# Mutating a minibinder against a MarR family regulator

The target is a DNA-binding MarR family transcriptional regulator from Microbacterium.

Target sequence: MSTPLQQEIGRTERVLDALLTERVLEGGPFGSVTEWVAANILAIASLTTTDLQGALAVRAGDLDVTLERMSNAGLVMIDGDRVTLSASGLSALQAGRIKTSHVASRITQAITSADREATVRTLSAVRDIASRFRESGIPAK

Starting binder sequence: SLAEILLFLFITGRLAWLLYNAAYDEDDEESFEIIKKIVKARNGSEKELSEEEVRRIARELFEEQFEEFQKLEEEEE

Predicted starting complex, target first:
């Protein structure tokens, strides 16, 4: 069982992922979150399929399907084992980034700065405490 | 600002988390090794990069991504 805080983090992640999938990426050229993440990675560097698979943490078969669809859509170029984001892929990525930034702005505007600051303080404290436990062990009580 | 960082991490997905963890979490060896491979591919060099260089580049990439995100947010107003 997880704490209420852990439950809220998990719920928030799932809702934001669904929002990305269902509202931000829908109707655009990326067919999945995996394709979106792959485009973001490839915008930094052309990668071998092996390195891209590791960065995405997906199965080889799932990567093959993903890259085939992206290539057919003109989003990537594949030369041997090297994958490169195409000019069309970069344009699609940039358009998606504008839309995700718009959504983030609307969410931020709907929440007071005090609530945002309190949330950040709480998450930072969790990371700090967890890091100390990893380093020094969990106290008996 | 810091709240914006957290929202940026959640919405942009795994890449932002990998960069952030590689830059700032010395104990996340998995993220570090993934980012090291991406950085080597970007530079086009087979030279071994020091841990300090990889973390510096990861910080620079993260900051560039976040600045672009903030710039796009401001354009909504």
């Amino acid at each position: 069982m997880s704490t209420p805080l852990q439950q809220e983090i998990g719920r928030t992640e799932r809702v934001l992922d669904a929002l990305l999938t269902e509202r931000v990426l829908e109707g655009g050229p990326f067919g999945s979150v995996t394709e979106w993440v792959a485009a973001n990675i490839l915008a930094i560097a052309s990668l071998t399929t092996t390195d891209l698979q590791g960065a995405l943490a997906v199965r080889a078969g799932d990567l093959d399907v993903t890259l085939e669809r992206m290539s057919n859509a003109g989003l990537v170029m594949i030369d041997g084992d090297r994958v490169t984001l195409s000019a069309s892929g970069l344009s699609a990525l940039q358009a998606g980034r504008i839309k995700t930034s718009h959504v983030a702005s609307r969410i931020t505007q709907a929440i007071t700065s005090a609530d945002r600051e309190a949330t950040v303080r709480t998450l930072s404290a969790v990371r700090d405490i967890a890091s100390r436990f990893r380093e020094s062990g969990i106290p008996a009580k | 600002s810091l709240a914006e960082i957290l929202l940026f991490l959640f919405i942009t997905g795994r890449l932002a988390w990998l960069l952030y963890n590689a830059a700032y979490d010395e104990d996340d060896e998995e993220s570090f090794e993934i980012i090291k491979k991406i950085v080597k591919a970007r530079n086009g060099s087979e030279k071994e990069l020091s841990e300090e260089e990889v973390r510096r580049i990861a910080r620079e990439l993260f900051e560039e991504q976040f600045e672009e995100f903030q710039k796009l947010e401001e354009e909504e107003e």

All structures and effects here are computed predictions, not measurements, and real binding may differ.

## Step 1: L72I and E76N

Problem: What do L72I and E76N, in the binder's fourth helix, achieve?

Solution: Predicted binding is about the same, so the starting design remains the template, the design on which mutations are made. Position 72 trades target Arg97 for Ser101 while keeping Ile98. The shorter Asn76 still touches target His102 but loses the hydrogen bond to it.

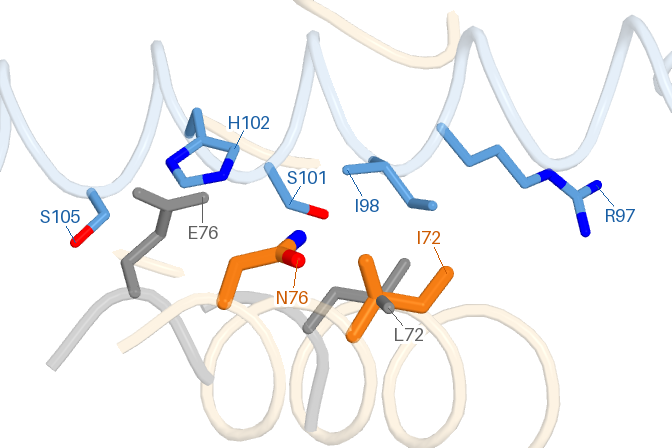
L72I and E76N near target Arg97, Ile98, Ser101 and His102, with old side chains gray, new ones orange and target residues blue. Here and below, any dashes link polar atoms that lie close in one sampled model; the description keeps to bonds found in a majority of the models.

## Step 2: L2I and E76G

Problem: How does the binder fare with L2I in helix 1 and E76G in helix 4?

Solution: The predicted effect is neutral, and the template stays. Ile2 adds target Leu123 to its Val120 contact, while Gly76, lacking a side chain, nearly lets go of target His102.

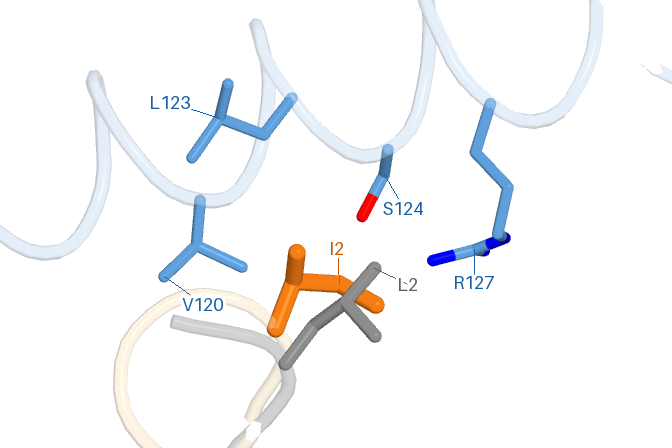
L2I near target Val120 and Leu123, with the old binder overlaid on the new pose.

## Step 3: I34V and E68Q

Problem: Do I34V in helix 3 and E68Q in helix 4 make a difference?

Solution: Predicted binding hardly moves, and neither is kept. The smaller Val34 still reaches target Ala55, and Gln68 gains a hydrogen bond to target Arg97 without evident benefit.

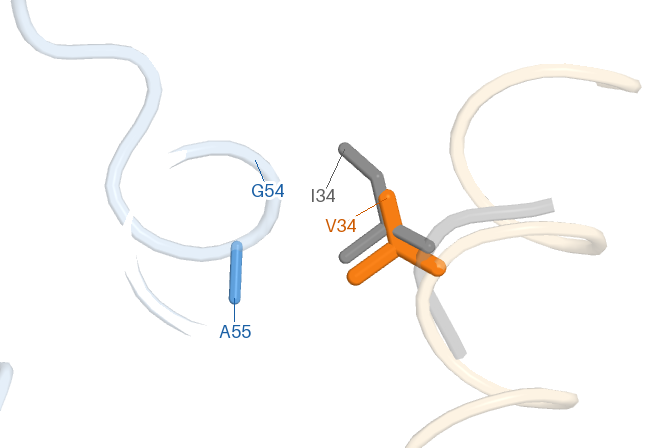
I34V beside target Gly54 and Ala55.

## Step 4: L72Y and E76H

Problem: What happens when L72Y and E76H put aromatic rings on helix 4?

Solution: Predicted binding stays level, so the template stands. Tyr72 leaves target Arg97, meets Ser101 and hydrogen-bonds to His102. Binder position 76 gives up that histidine and bonds through its backbone to target Gln109.

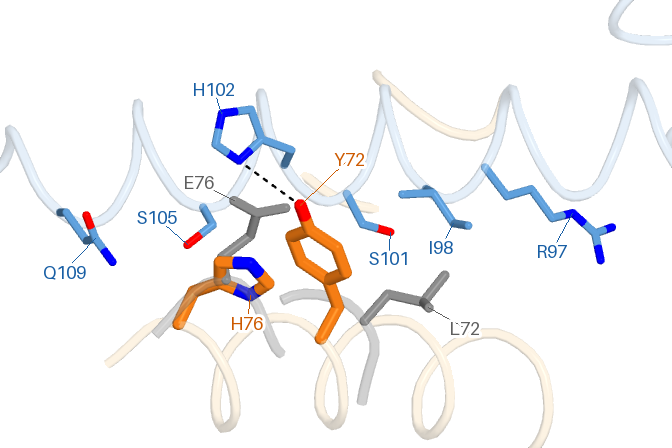
L72Y and E76H near target Ile98, Ser101, His102 and Gln109.

## Step 5: L18P and E73V

Problem: What follows from L18P in helix 2 with E73V in helix 4?

Solution: The pair is predicted to be neutral and is dropped. Proline replaces a leucine that only grazes the target, and Val73 keeps target Ser105 but loses Ser101. Binder Arg14 shifts from target Ala55 into salt bridges with Glu13 and Asp17, so gains may offset losses.

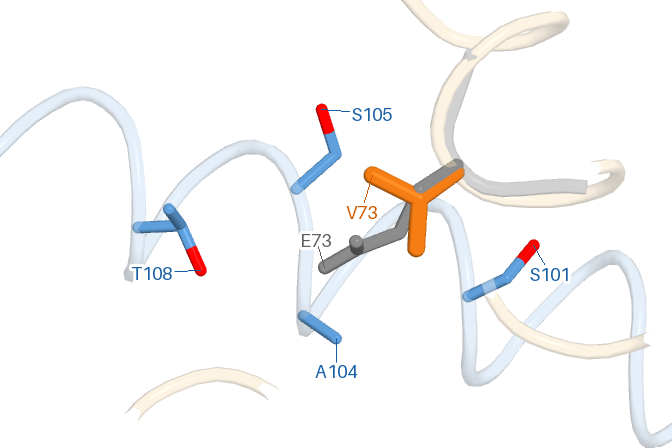
E73V near target Ser101, Ala104 and Ser105.

## Step 6: E33K

Problem: Does E33K, a charge reversal in helix 3, matter?

Solution: Predicted binding is essentially unchanged, and the template stays. Neither side chain holds a lasting contact with the target, which probably explains the indifference.

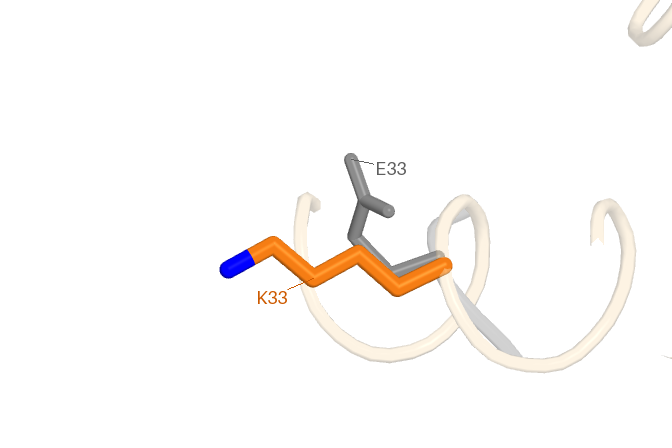
E33K, with no target residue close enough to show.

## Step 7: E73L

Problem: E73L replaces a charge on helix 4 with a branched hydrocarbon. What results?

Solution: No clear change in binding is predicted, so Glu73 stays. Leucine keeps target Ser105 and exchanges Ser101 for Ala104. Elsewhere, binder Ala3 and Leu6 lose target Arg116 and Val120, respectively.

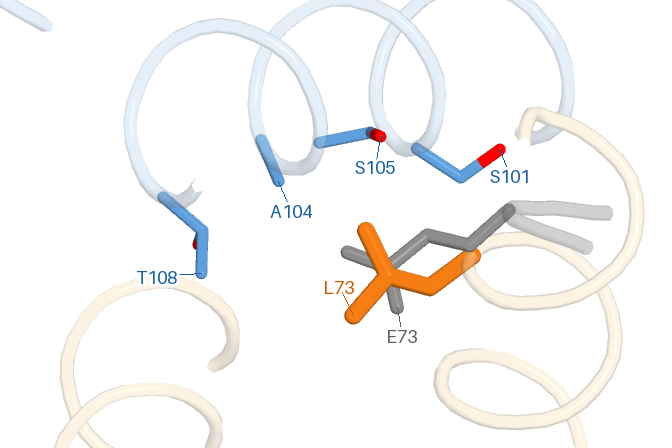
E73L beside target Ser101, Ala104 and Ser105.

## Step 8: E73M

Problem: How does E73M, at the same position, compare with the template?

Solution: Predicted binding is stronger, and this becomes the template. Met73 spans target Ser101, Ala104 and Ser105, and its backbone hydrogen-bonds to Ser105. A flexible, uncharged chain seems to fit these small residues better than glutamate, valine or leucine. Binder Thr12 also gains a backbone hydrogen bond to target Trp36.

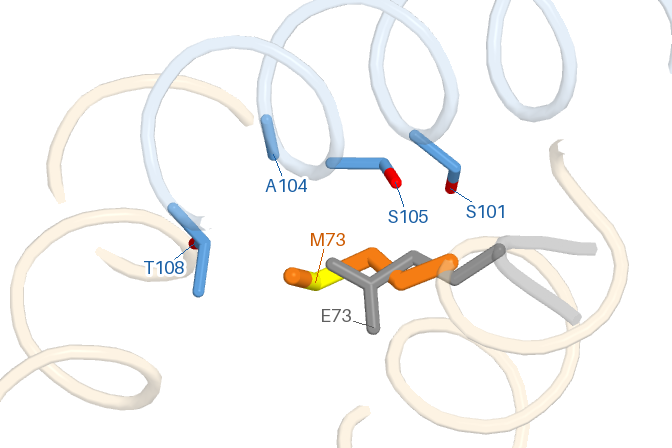
E73M beside target Ser101, Ala104 and Ser105.

## Step 9: A3R and D25Q

Problem: What comes of A3R in helix 1 and D25Q in a loop?

Solution: The predicted effect is negligible, and both are set aside. Arg3 forms a salt bridge with target Glu117 but approaches the positive Arg116, so attraction and repulsion may cancel. Position 25 loses a faint contact with target Arg134, and binder Thr12 loses its bond to target Trp36.

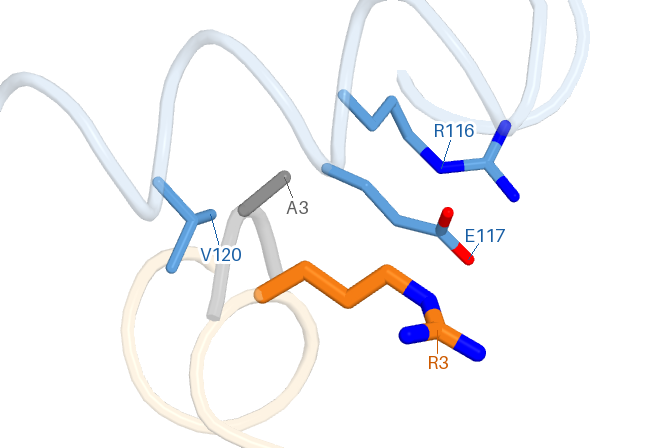
A3R near target Arg116, Glu117 and Val120.

## Step 10: I34L and L61F

Problem: How does the template respond to I34L in helix 3 and L61F in helix 4?

Solution: Predicted binding is far weaker, and the pair is discarded. In the template, Ile34 rests against target Ala55 and Leu61 skims target Ile44. The variant cannot be placed reliably on the target, so contacts cannot explain the drop or assign it to either mutation.

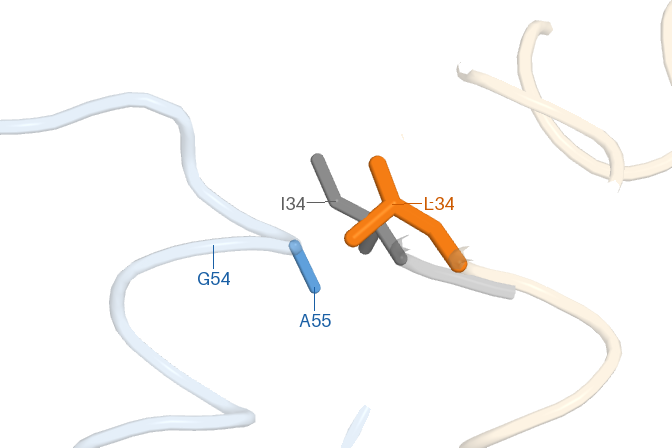
I34L with target Gly54 and Ala55.

## Step 11: L15I and D27Y

Problem: What changes with L15I in helix 2 and D27Y in a loop?

Solution: Little changes in predicted binding, and the template holds. Ile15 covers target Asn40, Ile41 and Ile44, as the equally sized leucine does. Position 27 remains peripheral, brushing target Glu135 instead of Arg134.

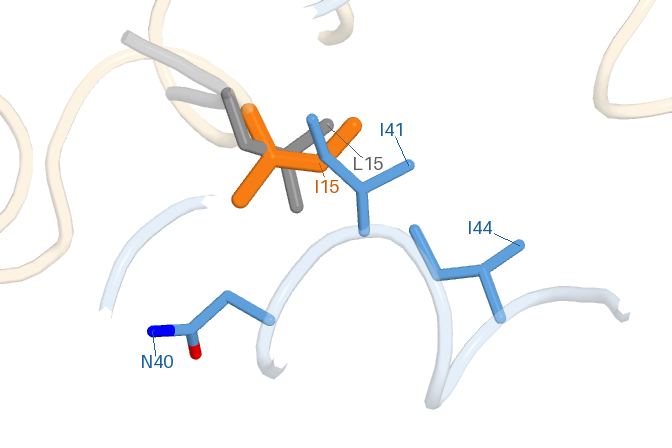
L15I against target Asn40, Ile41 and Ile44.

## Step 12: F10V and I11L

Problem: Where do F10V and I11L, neighbors in helix 1, take the design?

Solution: The predicted effect is positive, and both enter the template. Val10 keeps target Leu16 but releases Glu13. Leu11 keeps target Thr100, leaves Ala104 and bonds through its backbone to Trp36. Binder Leu7 now reaches target Leu16 and Ala104, suggesting the helix seats better, though neither mutation can be credited alone.

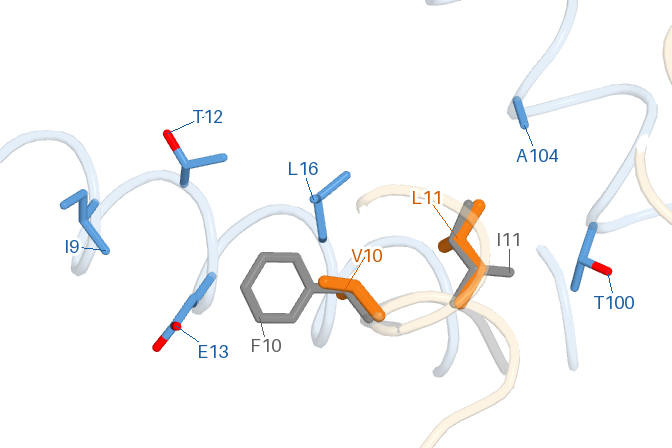
F10V and I11L near target Glu13, Leu16, Thr100 and Ala104.

## Step 13: T12N

Problem: What does T12N, a polar swap in the binder's first helix, do?

Solution: It weakens predicted binding, so threonine stays. Asn12 only grazes target Trp36, Asn40, Arg97 and Thr100, and binder positions 11 and 12 lose their backbone bonds to Trp36. Threonine's compact shape may help position this helix end.

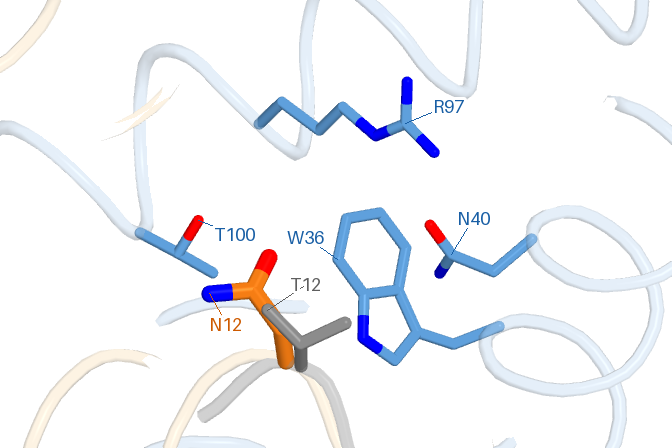
T12N near target Trp36, Asn40, Arg97 and Thr100.

## Step 14: R14E

Problem: What is the effect of R14E, a charge reversal in helix 2?

Solution: The predicted effect is strongly negative, and the template keeps Arg14. Arginine lies against target Val37, Ala55 and Leu56 and hydrogen-bonds to the Ala55 backbone. Glutamate, shorter and unable to donate that bond, instead forms a salt bridge with target Arg59, apparently a poor exchange.

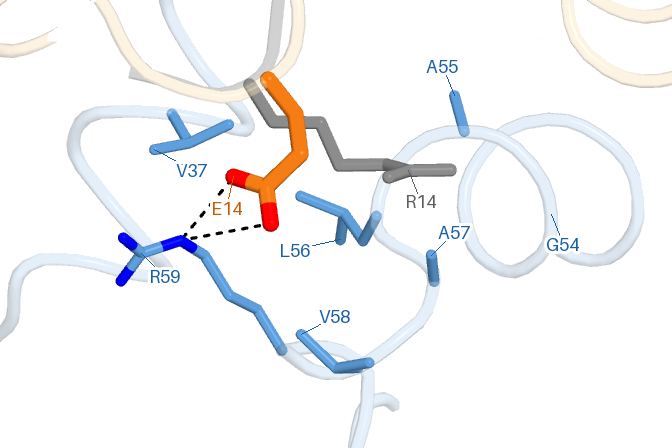
R14E near target Val37, Ala55, Leu56 and Arg59.

## Step 15: R14G and E77Q

Problem: What about R14G, together with E77Q at the binder's tail?

Solution: Binding is predicted to be weaker, and neither carries forward. Gly14 loses all of arginine's contacts, while Gln77 merely brushes target His102. The missing arginine is the likelier cause, given step 14, and a new salt bridge from binder Lys37 to target Asp51 does not appear to compensate.

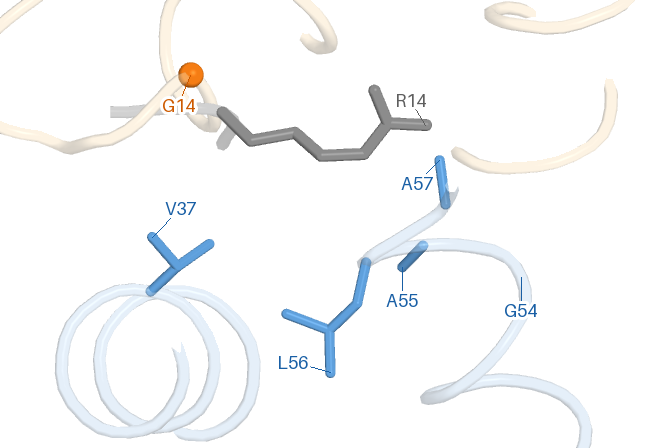
R14G near target Val37, Ala55 and Leu56.

## Step 16: L7Q and M73R

Problem: How do L7Q in helix 1 and M73R in helix 4 play out?

Solution: Predicted binding is much weaker, so the template is retained. Gln7 scarcely reaches target Leu16, Ala104 and Ile107, the nonpolar patch that leucine covers. Arg73 keeps methionine's neighbors but loses the backbone bond to target Ser105. Polar groups probably suit this surface poorly, although either mutation could be responsible.

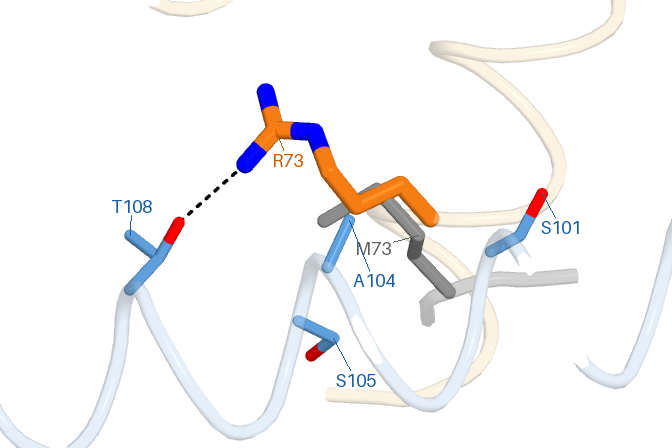
M73R beside target Ser101, Ala104 and Ser105.

## Step 17: A3L and L6Y

Problem: What happens when A3L and L6Y enlarge side chains on helix 1?

Solution: Predicted binding is stronger, and both join the template. Leu3 adds target Thr108 to its Arg116 contact. Whereas Leu6 only skims target Leu123, Tyr6 lies against target Thr12 and Leu16 and hydrogen-bonds to the Glu13 backbone. The wider coverage plausibly helps, but the credit belongs to the pair.

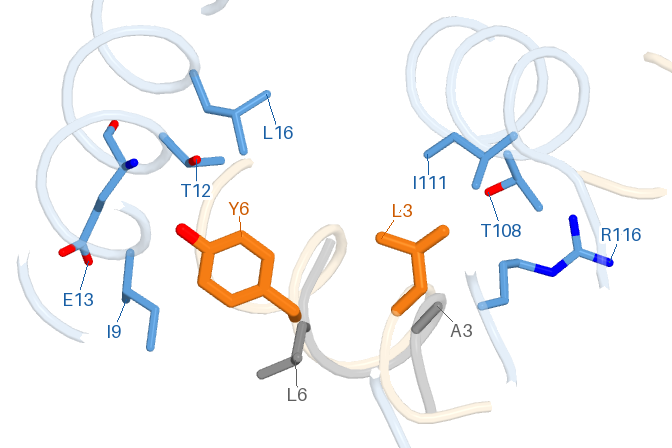
A3L and L6Y near target Thr12, Glu13, Leu16, Thr108 and Arg116.

## What this target wants

The best design comes from step 17 and carries A3L, L6Y, F10V, I11L and E73M. Its predicted binding is far stronger than the starting design's, and its interface is modelled with confidence.

Final binder sequence: SLLEIYLFLVLTGRLAWLLYNAAYDEDDEESFEIIKKIVKARNGSEKELSEEEVRRIARELFEEQFEEFQKLMEEEE

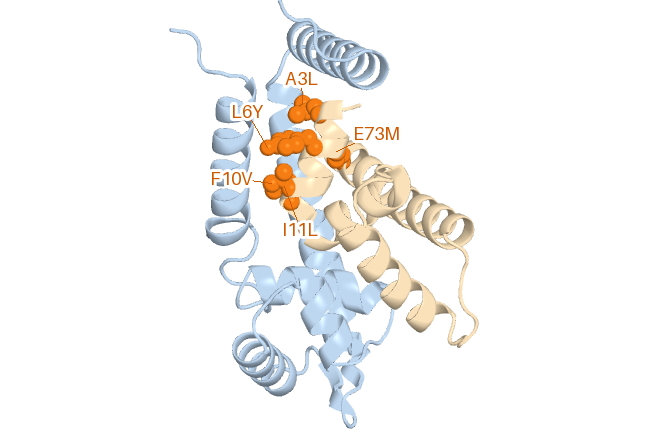
The final complex, with the target pale blue, the binder pale orange and mutated side chains as orange spheres.

The predictions favor a largely hydrophobic face on helix 1, with Leu7 against target Leu16, Ala104 and Ile107. Around it they prefer binder Leu3 paired with Tyr6, Val10 paired with Leu11, and threonine at position 12, near target Trp36.

On helix 2 they favor Arg14, which offers both a long chain and a hydrogen bond to target Ala55, and leucine or isoleucine at position 15 against target Ile41 and Ile44. Helix 3 contributes aliphatic contacts through Ile34 and Ile38. On helix 4, flexible Met73 is preferred along target Ser101, Ala104 and Ser105, beside the unchanged binder Phe69, while positions 72 and 76 tolerate variety.

The predictions argue against removing or reversing the charge of Arg14, placing asparagine at position 12, and combining L7Q with M73R or I34L with L61F. An added salt bridge or hydrogen bond is not enough by itself to strengthen predicted binding.